Interviewer: A tyrosine sits among the nonpolar strands of this site, offering both a ring to lean on and a hydroxyl to hydrogen-bond with. The target is a cupin type-2 domain-containing protein from the Terrabacteria group, and its sequence is: MTTPQIKVFRGEDHSQPDTEQTSGMSRQELAATASSWVGMVRISPGMVSGWHHQGDNDSYIYVVSGRARGEFGSGGKEHVEAGPGEVIHVPKHIVHREINPADQETLTFLVRVGLEPYVVNVDGPQG

The starting design is a 63-residue minibinder: SELERLFRELNRKLEQLIQEYFQMLNAPGFDRKEPPDEQALEELIQRIADVMIQIIEVQRAMQ

Folding the sequences together gives this model.
């Protein structure tokens, strides 16, 4: 199986991180509409986020470079992992956390669909 | 295989859509907070999301 070639898409150097939501993760808004948000997300090596969900929003995370891991499900026992050219879908209301399992930065292109951009931090995985 | 070929084609399509997206962002007069043609931007974002969904379906089928 051949992984597609990954390219870094660079806009003008006017793109700046808006606000970091989690230590070791920087988000750079590229555009937003009434019902969507698009940005680039850089994830530091070895980063493990807190547990959270995004309410009534779906997220689609395209890995540009590096690797991304999501943990979810009862007791946090389920996971997905994606490399360059692959997409992770985080459904509405799902409690999860993000992990960069590698020793190098991960770059993703994130599309969030929904009317309100909520991140709701929780204490741990849910059942 | 056919699934590997489709995966590559969907990734190329996604790259093209992302390039169109950056072209729109870099166009004169673009304002991230108030895009001049919000409908067109939202439609492009939806097309990108749709291709991402197709990539997910191909990924699942390849497993």
């Amino acid at each position: 199986m051949t992984t597609p070639q990954i390219k870094v898409f660079r806009g003008e150097d006017h793109s700046q991180p808006d606000t970091e939501q989690t230590s070791g993760m920087s988000r750079q808004e590229l555009a937003a509409t009434a019902s969507s948000w698009v940005g680039m997300v850089r994830i530091s090596p070895g980063m493990v986020s807190g547990w959270h969900h995004q309410g009534d929003n779906d997220s689609y995370i395209y890995v540009v470079s590096g690797r991304a891991r999501g943990e979810f499900g009862s007791g946090g026992k389920e996971h997905v992992e994606a490399g360059p050219g692959e997409v992770i879908h985080v459904p509405k209301h799902i409690v999860h956390r993000e992990i960069n399992p590698a020793d190098q930065e991960t770059l993703t292109f994130l599309v969030r669909v929904g009317l309100e951009p909520y991140v709701v931090n929780v204490d741990g995985p849910q059942g | 295989s056919e699934l590997e070929r489709l995966f590559r084609e969907l990734n190329r399509k996604l790259e093209q859509l992302i390039q169109e997206y950056f072209q729109m962002l870099n166009a004169p007069g673009f304002d991230r907070k108030e895009p001049p043609d919000e409908q067109a931007l939202e439609e492009l974002i939806q097309r990108i999301a749709d291709v991402m969904i197709q990539i997910i379906e191909v990924q699942r089928a390849m497993q």

How do they meet?

Designer: Every structure and outcome here is a computed prediction, and none comes from an assay. That tyrosine is the target's Y62. The binder lays two helices across the strands, the first passing G85, Y62 and L30, the second T33, Y60 and V87. Each trial alters the best design so far, the incumbent.

Interviewer: The first trial is E4->L + E15->M + F22->N + I56->M. In helix 1, E4 grazes the target's M1, E15 meets its F9, and F22 its F9, G11 and L30. In helix 2, I56 covers target Y60, V87 and H89. Does binding survive intact?

Designer: No, it is predicted to weaken, and no reliable pose emerges. Replacing an aromatic ring with a small amide may cost nonpolar contact, but any of the substitutions could be responsible.

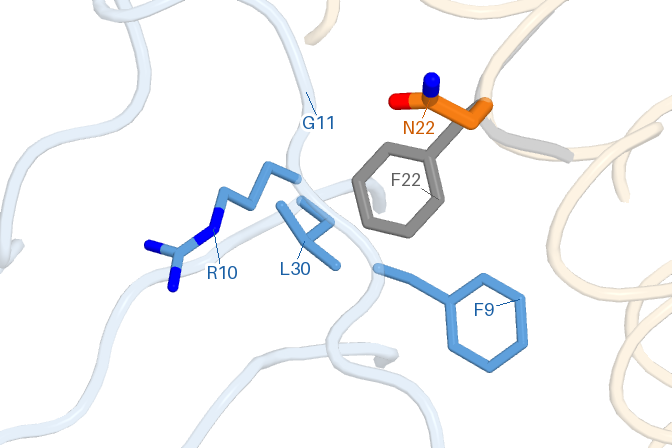
F22->N overlaid on the earlier pose near target F9, R10, G11 and L30, with the old side chain gray, the new one orange and target residues blue. Here and below, any dashes link polar atoms that lie close in one sampled model; only those that persist from model to model count as bonds in the text.

Interviewer: Next is R32->V + I48->V + A49->V. The binder's loop residue R32 touches target L30, while in helix 2, I48 rests on target F109 and A49 skims V111. Tighter or looser than the incumbent?

Designer: Tighter, by prediction, so all three carry forward. V32 lies against the target's E29, L30 and A31, and V49 against Y60 and V111, while V48 only brushes F109 and V111. Compact nonpolar side chains plausibly suit these surfaces, though none can take the credit alone.

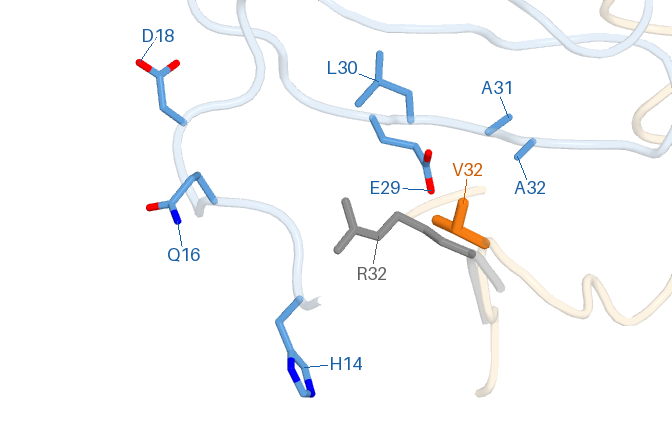
R32->V beside target E29, L30, A31 and A32.

Interviewer: Take E15->M + E42->W + M52->Y. The binder's E15 now hydrogen-bonds to target Y62, and E42 to T33. Its M52, in helix 2, sits among target Y60, V87, F109 and V111. Could these give a tighter hold?

Designer: No, the predicted hold is far looser, with no dependable pose. Two bulky rings arrive and two hydrogen-bonding carboxylates leave, so crowding and lost polar contacts are both candidates.

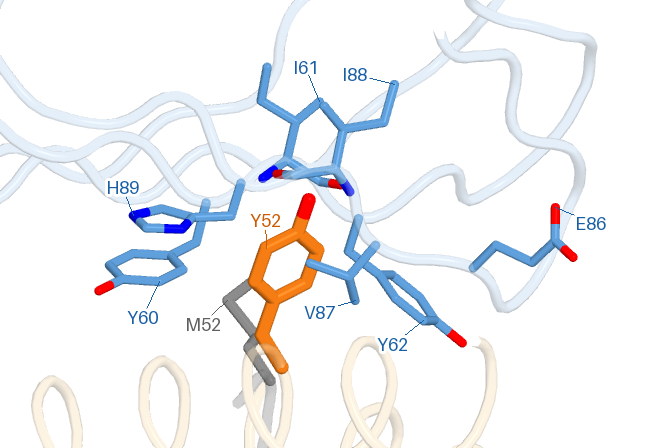
M52->Y overlaid on the earlier pose near target Y60, Y62, V87 and H89.

Interviewer: In helix 1, the binder's N11 hydrogen-bonds to target Y62 and the backbone of G85. Verdict on N11->H?

Designer: Strongly detrimental in the prediction. H11 touches both target residues and keeps the bond to Y62, but loses the one to G85. A rigid ring probably cannot aim at that backbone as an amide can.

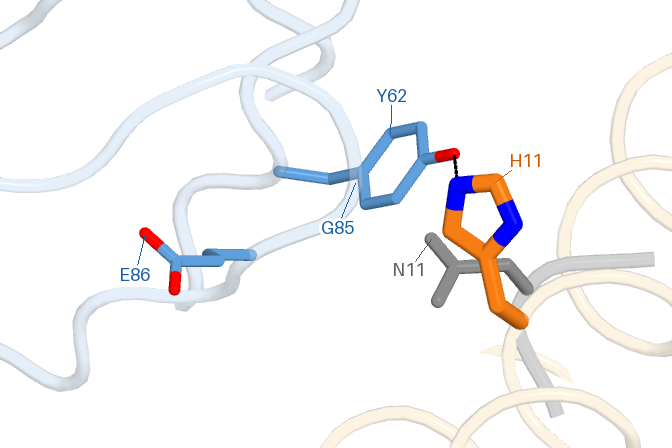
N11->H with target Y62, G85 and E86.

Interviewer: Consider N11->Y + E42->D + Q59->N. Besides N11's bonds and E42's link to target T33, this involves Q59, late in helix 2, which touches target E86 and bonds to the backbone of V87. What happens to complex formation?

Designer: It is predicted to be heavily disfavoured, and the binder finds no convincing placement. Another ring at position 11 is suspect, but the shortened side chains might also fall short of their partners.

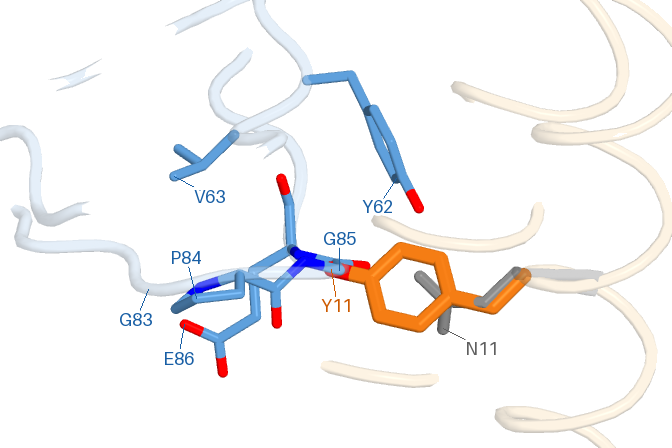
N11->Y overlaid on the earlier pose near target Y62, P84, G85 and E86.

Interviewer: The binder's I56 spans target Y60, V87 and H89. Does binding survive I56->S?

Designer: It is predicted to weaken. S56 just reaches V87, and despite small contact changes elsewhere, a short polar side chain seems to leave this patch uncovered.

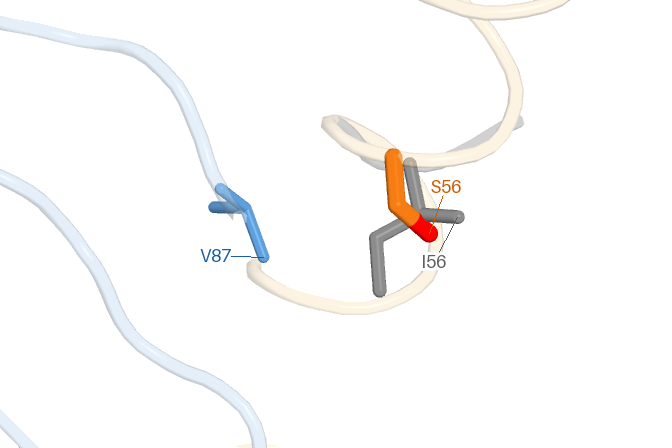
I56->S by target V87, with the old binder overlaid on the new pose.

Interviewer: Now M52->Y alone, where the binder's methionine nestles among target Y60, V87, F109 and V111. Tighter or looser?

Designer: Far looser, as computed, with no trustworthy pose. Methionine can bend into a recess that a stiff, hydroxyl-tipped ring probably overfills. This substitution could by itself account for the third trial's result.

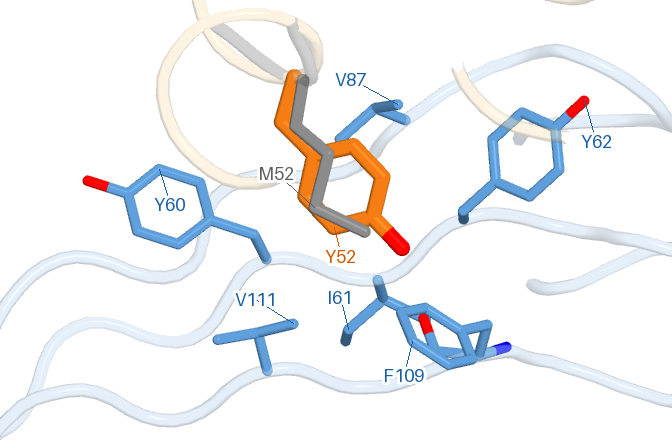
M52->Y overlaid on the earlier pose among target Y60, Y62, V87, F109 and V111.

Interviewer: Back to the binder's N11, bonded to target Y62 and the G85 backbone. Could N11->Q tighten the hold?

Designer: Yes, a tighter hold is predicted, and Q11 joins the incumbent. It keeps the G85 bond and gives up Y62, the reverse of histidine, which suggests that the backbone bond matters more. The contacts do not show why glutamine beats asparagine.

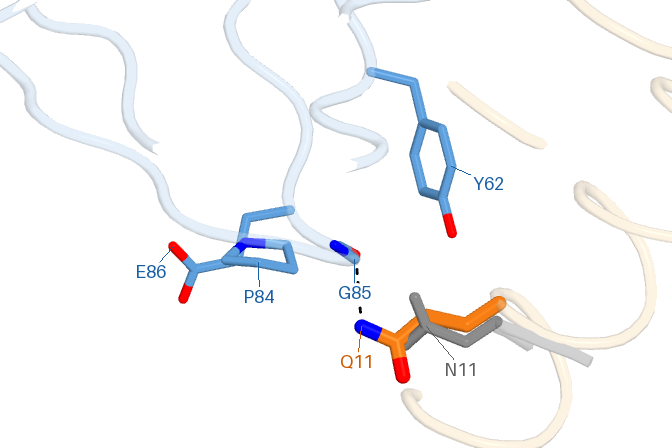
N11->Q with target Y62, P84, G85 and E86.

Interviewer: Then comes E15->D + K33->L + I56->F. The binder's E15 bonds to and leans on target Y62, its loop residue K33 grazes E29, and I56 covers Y60, V87 and H89. Verdict?

Designer: Predicted to be very detrimental. The pose shifts, D15 retains only the hydrogen bond, and L33 has no lasting contact. F56 meets V87 and H89 but misses Y60. Its bulk may displace the helix, though that is not isolated.

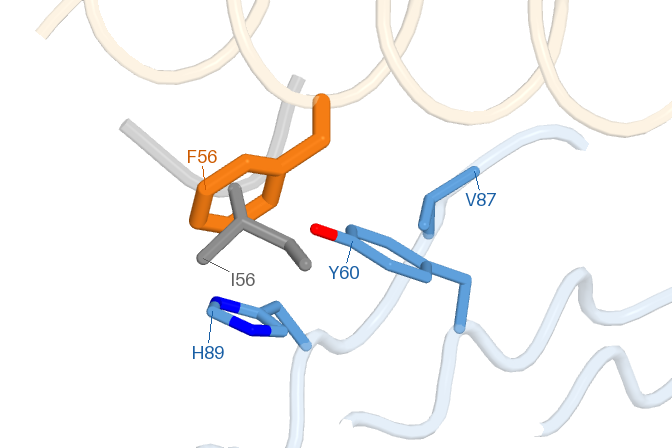
I56->F against target Y60, V87 and H89.

Interviewer: What about L6->R + Q11->S + K33->E + V48->I? The binder's L6, in helix 1, has no regular partner, and Q11 bonds to target G85. K33 skims target E29, and V48 skims F109 and V111. Your forecast for the complex?

Designer: Its formation is predicted to be disfavoured. R6 and E33 make no steady contact, and I48 stays marginal. S11 loses the backbone bond, probably through lack of reach, which makes it a likely but unproven cause.

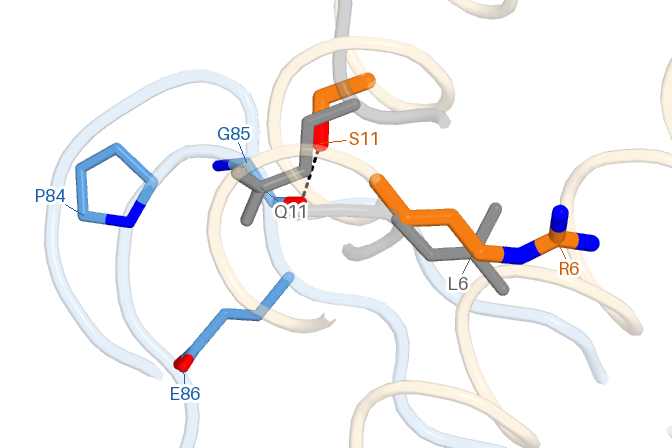
Q11->S and L6->R, with target P84, G85 and E86.

Interviewer: In helix 1, the binder's Y21 rests on target A31, V38 and F109. Does binding come through Y21->F intact?

Designer: Yes, and it is predicted to improve greatly, so F21 stays. The ring keeps those partners and adds L30, while the binder's F22 picks up target V8. Burying a hydroxyl in such nonpolar surroundings is costly, and removing it presumably lets the ring settle.

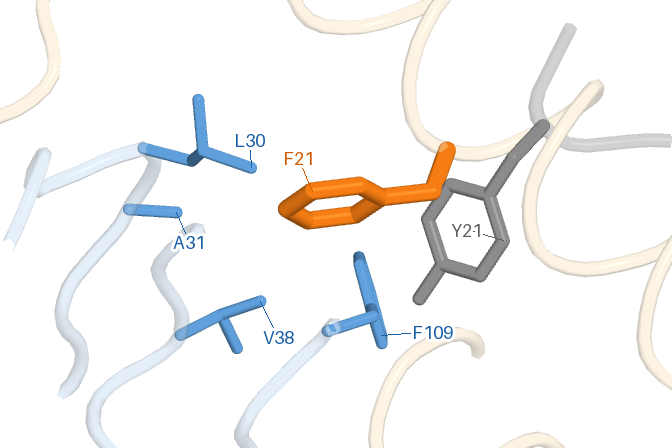
Y21->F among target L30, A31, V38 and F109.

Interviewer: The binder's E15 still hydrogen-bonds to target Y62. Is E15->L tighter or looser?

Designer: Neither; predicted affinity about matches the incumbent, which is retained. L15 lies against Y62, so nonpolar contact apparently makes up for the lost bond.

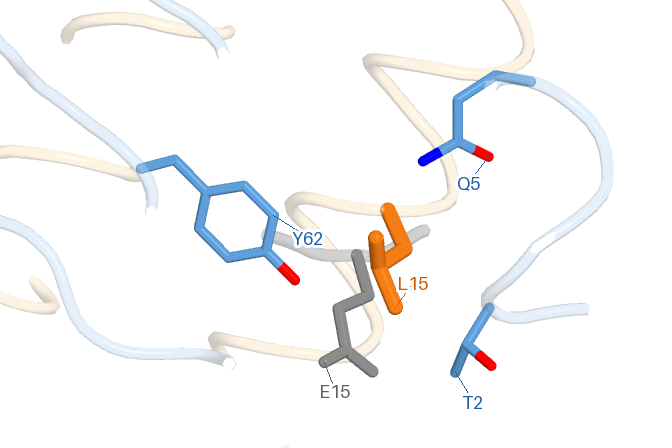
E15->L with target T2, Q5 and Y62.

Interviewer: The binder's F21 sits among target L30, A31, V38 and F109. Could F21->Q give a firmer grip?

Designer: No, a looser one is expected. Q21 makes only glancing contact with those residues. As with tyrosine, a polar group seems ill suited here, and the ring's broad surface is gone too.

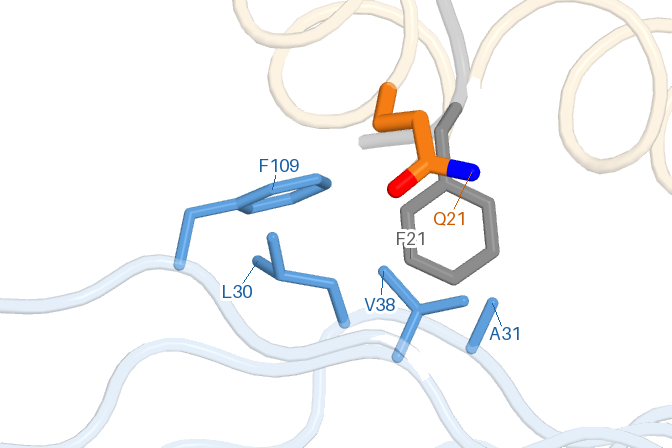
F21->Q among target L30, A31, V38 and F109.

Interviewer: In helix 2, the binder's E42 now rests on target T33 without a hydrogen bond. Verdict on E42->D?

Designer: Neutral in the prediction, so E42 remains. D42 keeps the contact and bonds to T33, but perhaps that bond gains little over bonding to water.

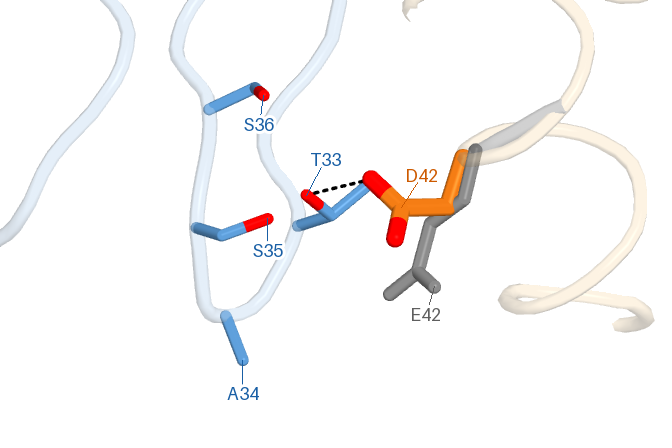
E42->D beside target T33, A34, S35 and S36.

Interviewer: Next, E15->L + P36->G + E42->D + V48->I. The binder's E15 bonds to target Y62, E42 touches T33, and V48 brushes F109 and V111. P36, early in helix 2, has no steady partner. How does complex formation respond?

Designer: It is predicted to be favoured, and this becomes the incumbent. The pose shifts, with L15 on Y62 and D42 bonded to T33, while G36 stays clear of the target and I48 still only brushes it. Since L15 and D42 are each neutral alone, the gain may come from glycine's flexibility, isoleucine's bulk or the combination. The contacts do not settle it.

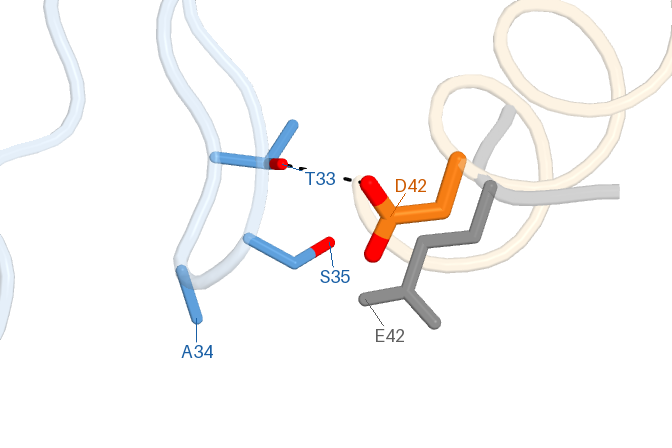
E42->D beside target T33, A34 and S35.

Interviewer: In helix 2, the binder's I45 touches target S36 and V38. Does binding survive I45->L?

Designer: Yes, it is predicted to stay essentially intact, and the incumbent keeps I45. L45 holds V38 but drops S36, suggesting that either branched shape serves.

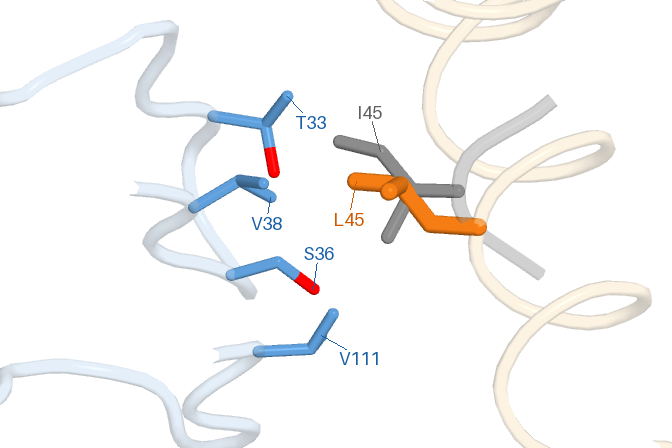
I45->L near target T33, S36, V38 and V111.

Interviewer: Which design comes out best overall?

Designer: The one from the fifteenth trial, with a confidently modelled interface and far better predicted binding than the start. It carries N11->Q + E15->L + Y21->F + R32->V + P36->G + E42->D + A49->V, with position 48 back at isoleucine. Its sequence is: SELERLFRELQRKLLQLIQEFFQMLNAPGFDVKEPGDEQALDELIQRIVDVMIQIIEVQRAMQ

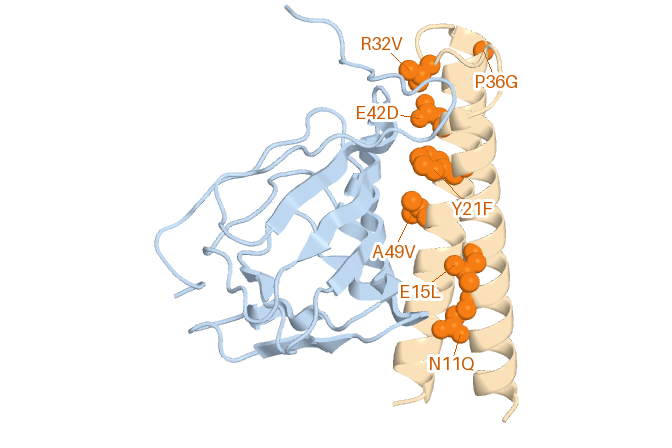
The final complex, with the target pale blue, the binder pale orange and side chains that differ from the start as orange spheres.

Interviewer: So what does this target want from a binder?

Designer: The predictions favour a well-fitted nonpolar face with polar anchors at its edges. Binder position 21 wants phenylalanine against target L30, A31, V38 and F109. Position 52 suits flexible methionine among target Y60, Y62, V87 and V111, and position 56 suits isoleucine over Y60, V87 and H89. At position 11, glutamine is preferred, bonding to the target's G85 backbone. The binder's V49 on target Y60 and V111, and its Q59 on the V87 backbone, belong to this interface too, though neither is tested alone.

There is latitude for glutamate or leucine at binder position 15, either acid at 42, and isoleucine or leucine at 45. The predictions argue against polar groups at 21, tyrosine at 52, serine at 56, and anything at 11 that gives up the backbone bond.